The binder covered a largely hydrophobic surface of the target, formed by two helices and the loops beside them, with an arginine in the connecting loop. The target was glutathione peroxidase from Eubacteriales, possibly a single domain of it. All structures and binding outcomes described here were computed predictions, not measurements.

Target sequence: MKKYVTTRKVYKAVKKYDHQQFDDFCTRVYMNGYEDGKKAVPGVDVEEILKAVSDVRGVGPALAGKIKAAVNDLFQKSEVKENEK

Starting binder sequence: PSPAEIELAEARRDFRRESRTFAELIEKETSPERRRRIQEAFAEAFVEDLQRLARISRKLGPLAVKDVFPEMVERFLRIMKRAAELDEAAANQ

Modelled complex:
């Protein structure tokens, strides 16, 4: 397991955060770790799979969208997961 | 096994049977237009299969479906790509 290590610059900035800024920082760290853990689930790359499905002949935009929604539901944990963009 | 584990085994078995049926239909079909309609039908069925698996995942957790989901995706992609190969072969005649 890799240890999360802040740079000196990041550390100095975090020391000056107000409560909201600190919550945002912690959320970003959590989401990065969550995304890394998601990639570890049985070697399945969800993004690669969704691209492969959307490229298949016979799967139009509507069906591709439905497949994407269903796949996301399989691995959905919280609303924070859905807001990666 | 729990009721949700039984549902998982049933979903896997049902998908395997369904995918075999669609693979056979695609292999036998000679019309690109009719083969495309078969692909659309399989994709619609795949959406329903994934929705079923998602409901099971909510009960058992995502680790419980870690083997079934990749198998379903692999079979779906392989069958749909085979249909494209058959279209390509027909176009080159």
């Amino acid at each position: 397991m890799k240890k999360y290590v802040t740079t000196r610059k990041v550390y100095k900035a975090v020391k000056k955060y107000d409560h909201q800024q600190f919550d945002d920082f912690c959320t970003r760290v959590y989401m990065n770790g969550y995304e890394d853990g998601k990639k570890a689930v049985p070697g399945v790359d969800v993004e690669e799979i969704l691209k492969a499905v959307s490229d298949v002949r016979g799967v139009g935009p509507a069906l591709a969208g439905k497949i994407k929604a269903a796949v996301n539901d399989l691995f959905q944990k919280s609303e924070v997961k859905e807001n990666e963009k | 096994p729990s009721p949700a584990e039984i549902e998982l085994a049933e979903a896997r078995r049902d998908f395997r049977r369904e995918s075999r049926t669609f693979a056979e239909l695609i292999e036998k079909e000679t019309s690109p237009e009719r083969r495309r309609r078969i692909q659309e039908a399989f994709a619609e069925a795949f959406v329903e299969d994934l929705q079923r698996l998602a409901r099971i995942s909510r009960k058992l957790g995502p680790l419980a479906v870690k083997d079934v989901f990749p198998e379903m995706v692999e079979r779906f992609l392989r069958i749909m790509k085979r249909a494209a190969e058959l279209d390509e072969a027909a176009a080159n005649q």

The 93-residue minibinder laid its second helix across target R57, L63, K66, I67, A70, D73 and L74. Its third helix covered the nonpolar patch around target V44, I49, V53, V56 and F75. Each variant was made from and compared with the baseline, the best design up to that point.

## Variant 1: Q39A

Binder Q39, in helix 2, hydrogen-bonded to the backbone of target R57. With alanine there, the prediction was essentially unchanged, and the baseline stayed. A39 had no stable contact, while binder M80 gained one with target G58. The hydrogen bond appeared dispensable.

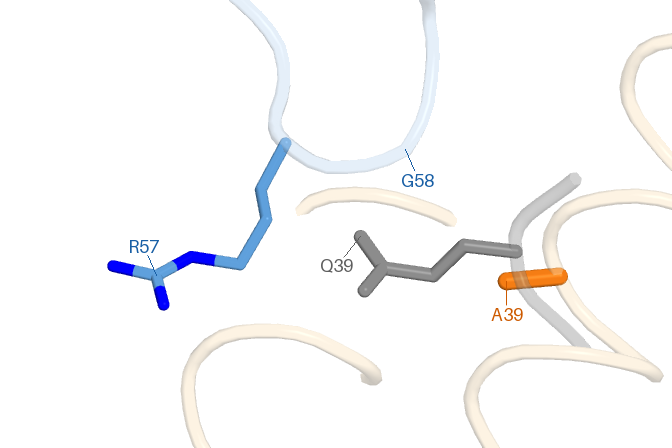
Q39A beside target R57 and G58, with the old side chain gray, the new one orange and target residues blue. Throughout, dashed lines are the polar contacts of just the one model drawn; the description keeps to bonds found in a majority of the models.

## Variant 2: A54S

Serine replaced binder A54, which rested against target D73 and L74 from helix 2. The variant came out about level and was not kept. The hydroxyl hydrogen-bonded to target D73 while the L74 contact remained, but such a bond may only repay the cost of displacing water.

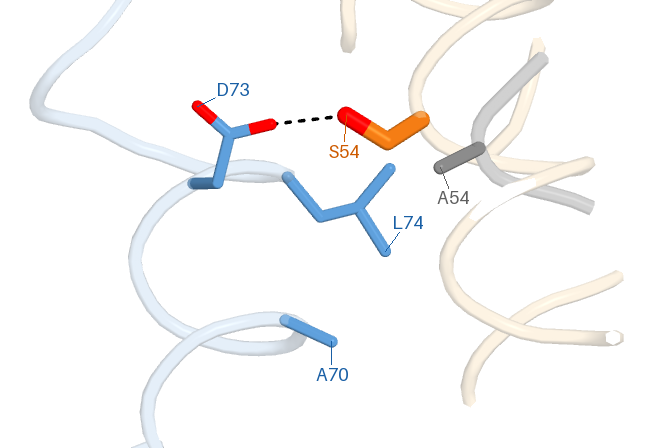
A54S with target A70, D73 and L74.

## Variant 3: R36L

Binder R36, in helix 2, had no lasting target contact. Changing it to leucine put the variant far ahead in the prediction, and it became the baseline. L36 lay against target R57, probably replacing charge repulsion with packing along the arginine's aliphatic stem. Binder E40 and S57 gained packing with target G58 and L74, respectively. Binder L50 moved from target A70 to I67, which binder F46 no longer touched.

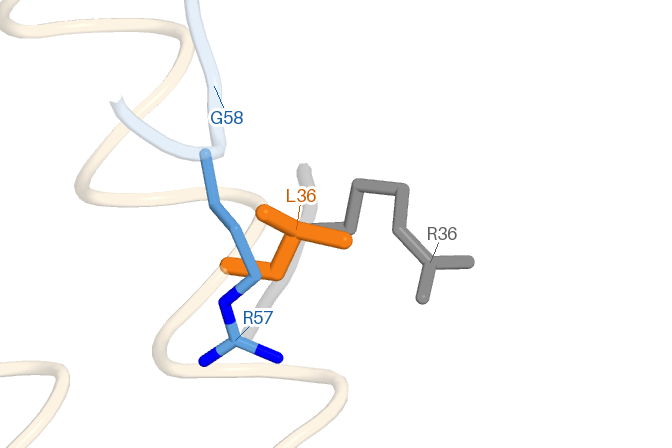
R36L near target R57 and G58.

## Variant 4: S57K

Lysine replaced binder S57, a helix 2 residue that touched target L74 and hydrogen-bonded to its backbone. This variant came out behind and was dropped. K57 still touched target L74 but bonded to the backbone of target Q76 instead. Binder L50 slid back to target A70, and binder P62 left target F75. The short serine probably fitted this spacing better.

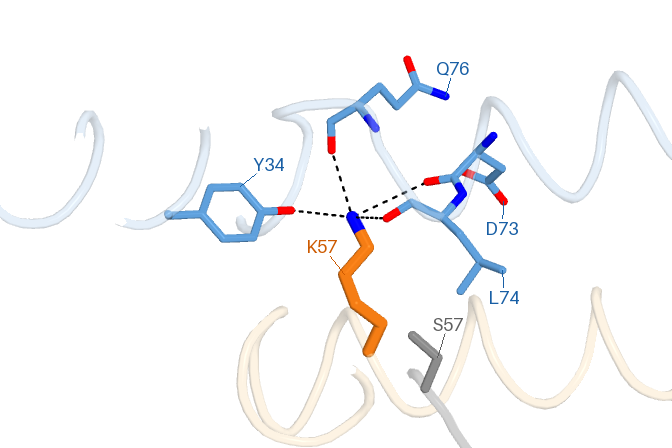
S57K with target Y34, D73, L74 and Q76.

## Variant 5: Q39L

Binder Q39, still bonded to the backbone of target R57, was changed to leucine. The prediction placed the variant behind, so glutamine stayed. L39 only grazed target R57 and G58, and binder L36 lost its contact with R57. Because alanine had been tolerated on the earlier baseline, disturbance of L36 seemed a likelier cause than the missing bond.

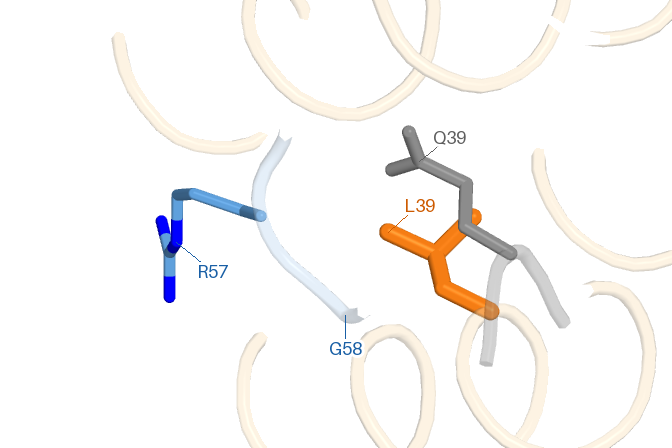
Q39L beside target R57 and G58.

## Variant 6: V65G

Binder V65, which met target L74 from helix 3, was reduced to glycine. The result was roughly a tie, and the baseline was retained. G65 had no stable contact, and binder S57 and P62 lost packing with target L74 and F75, respectively. Binder F46 regained target I67, which may have compensated.

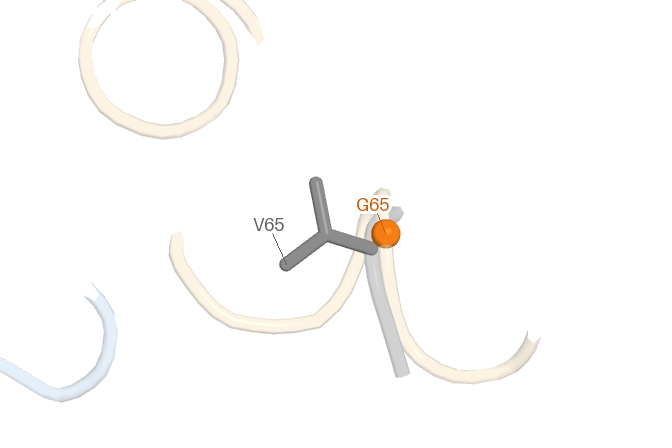
V65G, with the old binder laid onto the new pose and no target residue near enough to draw.

## Variant 7: L53M

Methionine replaced binder L53, a helix 2 neighbor of target L74. The variant fell behind in the prediction and was set aside. M53 still reached target L74, while binder P62 lost target F75. V65G had tolerated that same loss, so the contacts did not readily explain the result.

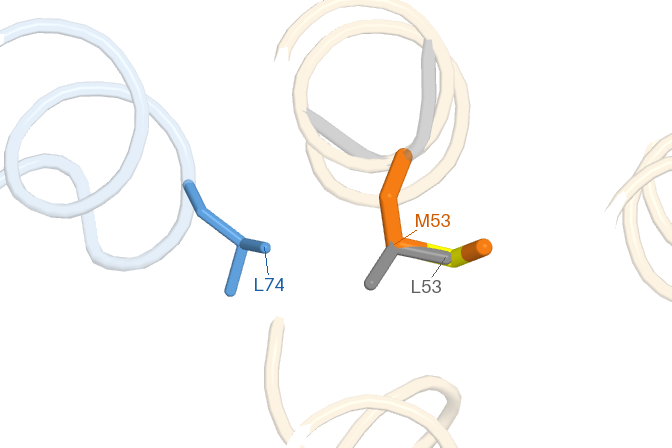
L53M at target L74, with the old binder laid onto the new pose.

## Variant 8: V47L

Binder V47, in helix 2, sat against target K66 and I67. With leucine in its place, the design came out ahead and became the baseline. L47 kept both contacts and added target L63, although binder F76 lost target V59. Leucine's longer reach and greater preference for helices probably both helped.

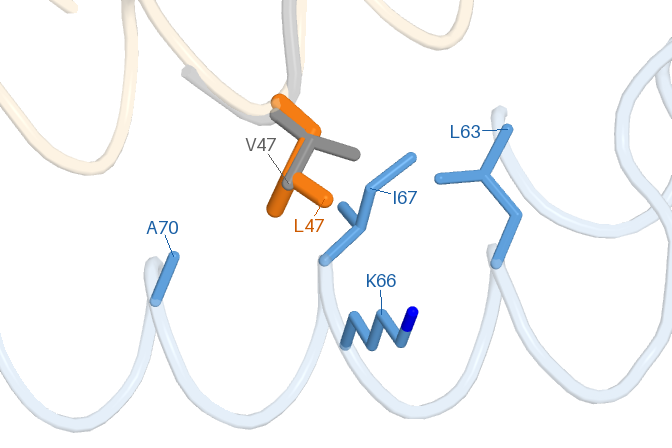
V47L among target L63, K66, I67 and A70.

## Variant 9: L50G

This edit removed the side chain of binder L50, which touched target I67 from helix 2. The variant came out far behind and was rejected. G50 only brushed target A70 and L74, although binder F46 picked up target I67. Glycine likely left a hollow within the interface and loosened the helix.

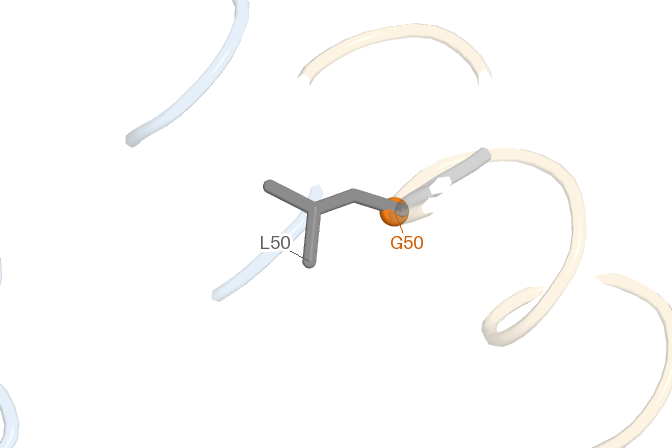
L50G, with the old binder laid onto the new pose and no target residue within drawing distance.

## Variant 10: F69Y

Tyrosine replaced binder F69, which nestled among target V44, I49, V71, L74 and F75 from helix 3. The prediction put this variant behind, and phenylalanine was retained. Y69 lost target V44 but kept the other contacts. Its hydroxyl was probably costly to bury in so nonpolar a pocket.

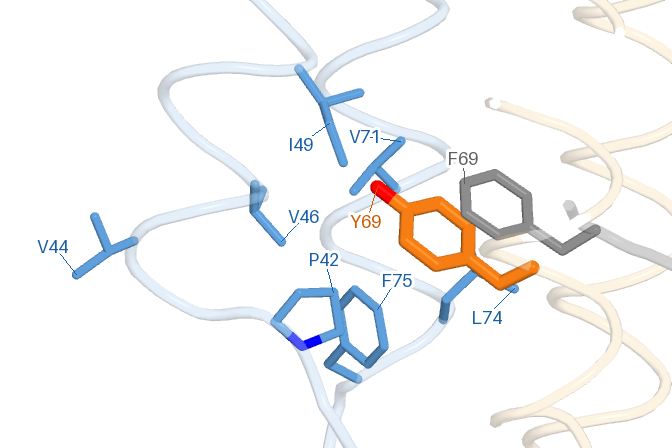
F69Y among target residues including V44, I49, V71, L74 and F75.

## Variant 11: S19A

Binder S19, in helix 1, had no persistent target contact and was changed to alanine. The prediction hardly moved, and the edit was not carried forward. A19 also lacked contacts, consistent with a position outside the interface.

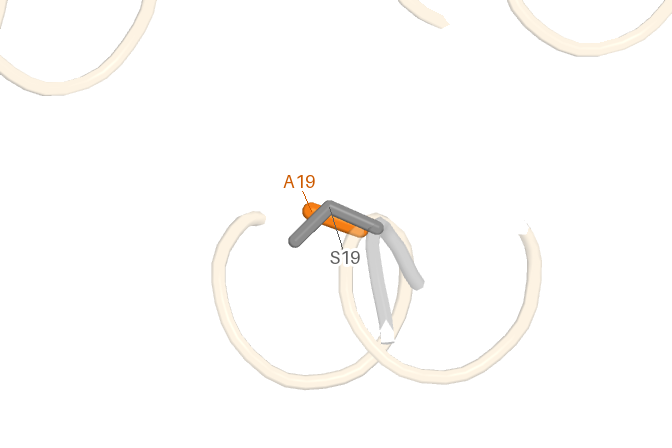
S19A, with no target residue close enough to draw.

## Variant 12: E44L

Leucine replaced binder E44, which leaned on target L63 from helix 2. The variant came out neither ahead nor behind, so the baseline stood. L44 made the same contact, suggesting that glutamate's methylene groups already supplied the useful packing.

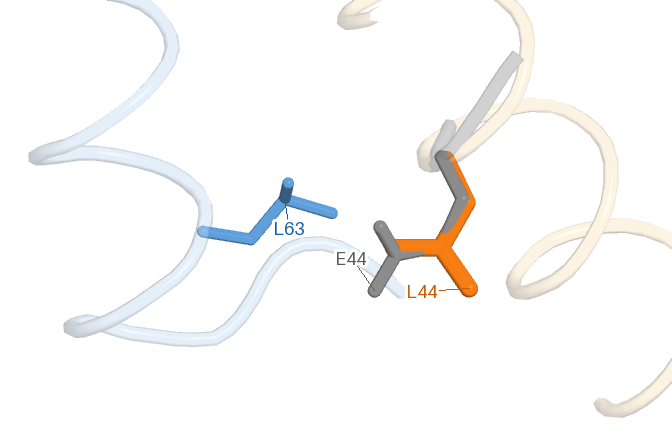
E44L next to target L63.

## Variant 13: L47I

Binder L47, spanning target L63, K66 and I67, was exchanged for its isomer isoleucine. The variant landed far behind in the prediction, and leucine stayed. I47 lost target L63, while binder F46 and L50 gained target I67 and A70, respectively. Like valine, isoleucine branches close to the backbone, and both missed target L63, so shape seemed to matter more than size.

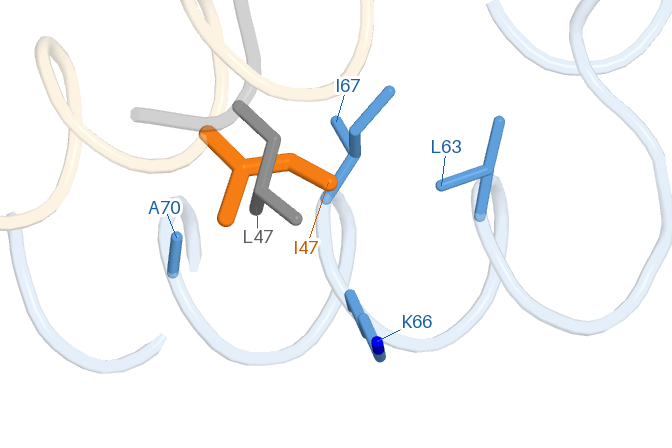
L47I with target L63, K66, I67 and A70.

## Variant 14: F76M

Binder F76, in helix 3, covered target V53 and V56. A methionine there finished about even with the baseline and was not adopted. M76 made only glancing contact with target V53 and V59, suggesting that the aromatic ring was not essential.

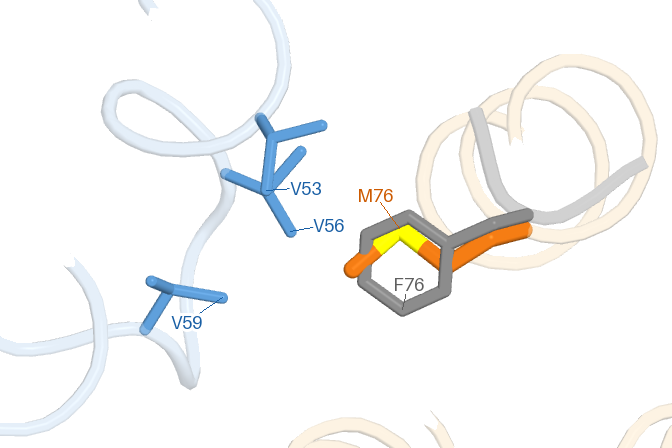
F76M near target V53, V56 and V59.

## Variant 15: E40R

This edit reversed the charge of binder E40, which touched target G58 from helix 2. It made little difference to the prediction, and the baseline remained. R40 kept that contact, which apparently depended little on charge.

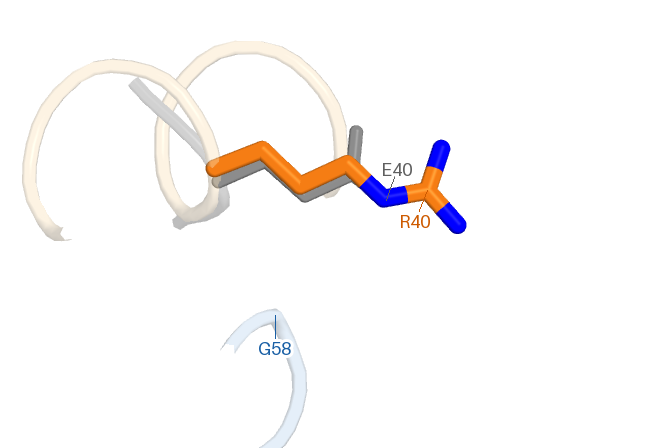
E40R beside target G58.

## Variant 16: A41G

Glycine replaced binder A41, a helix 2 residue without a stable target contact. The two designs came out about level, and alanine stayed. G41 formed no lasting contact either, and the helix seemed to tolerate glycine where no interface packing was at stake.

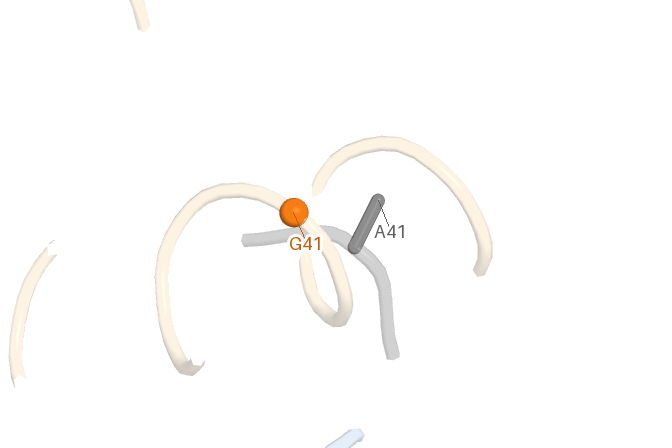
A41G, with no target residue near enough to show.

## Variant 17: P70L

Binder P70, in helix 3, only skimmed target V44. The leucine variant came out ahead in the prediction and became the baseline. L70 settled against target V44. Binder F46 also reached target V53, binder P62 met target V41, and binder K66 hydrogen-bonded to the backbone of target P42. Removing proline may have let the helix sit better against the target loop.

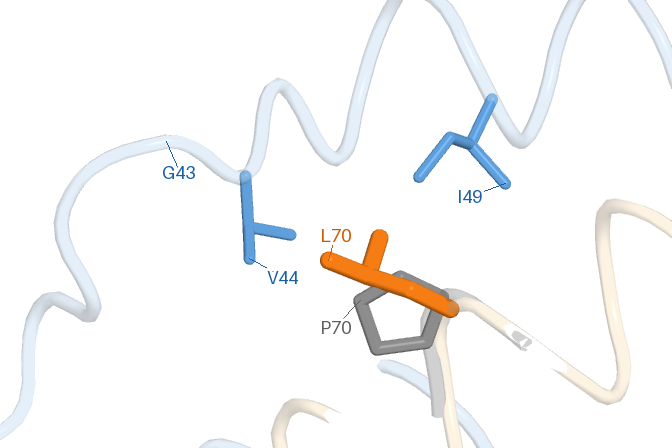
P70L with target G43, V44 and I49.

## Variant 18: L70Q

Glutamine replaced binder L70, which rested on target V44. The prediction was much the same, so leucine was kept. Q70 only lightly touched target G43 and V44. The earlier gain therefore probably owed more to the loss of proline than to leucine's packing.

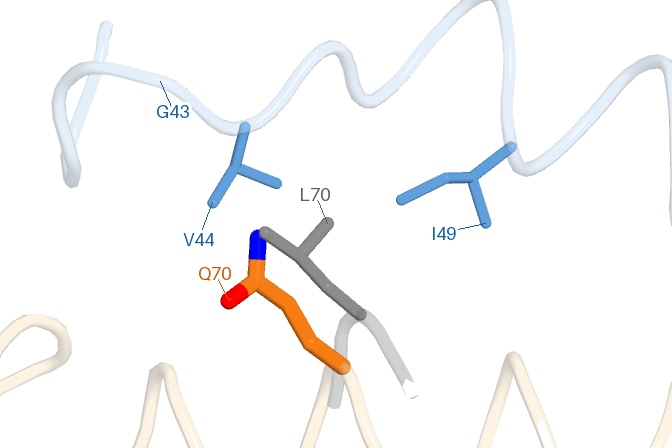
L70Q near target G43, V44 and I49.

## The best design and the target's preferences

The best design carried R36L, V47L and P70L. It came out far ahead of the start in the prediction, with a confidently modelled interface.

Final binder sequence: PSPAEIELAEARRDFRRESRTFAELIEKETSPERRLRIQEAFAEAFLEDLQRLARISRKLGPLAVKDVFLEMVERFLRIMKRAAELDEAAANQ

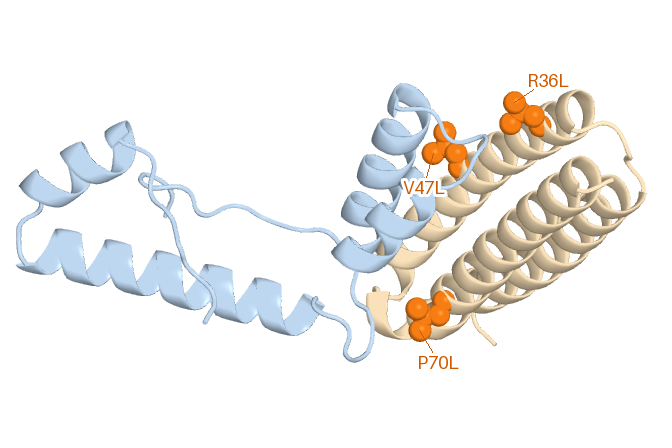
The final complex, with the target pale blue, the binder pale orange and side chains that differ from the start as orange spheres.

The predictions favored closely fitted nonpolar side chains: leucine at binder 47 across target L63, K66 and I67, leucine at 50 against target I67, leucine at 53 against target L74, and phenylalanine at 69 in the hydrophobic pocket. At the edges, they preferred leucine to arginine at binder 36 beside target R57, serine to lysine at binder 57, and a helix-compatible residue at binder 70. Binder positions 19, 40, 41, 44, 54, 65 and 76 each tolerated the one substitution tried. The predictions disfavored valine or isoleucine at binder 47, glycine at 50, methionine at 53, tyrosine at 69, proline at 70, and leucine at 39 alongside L36.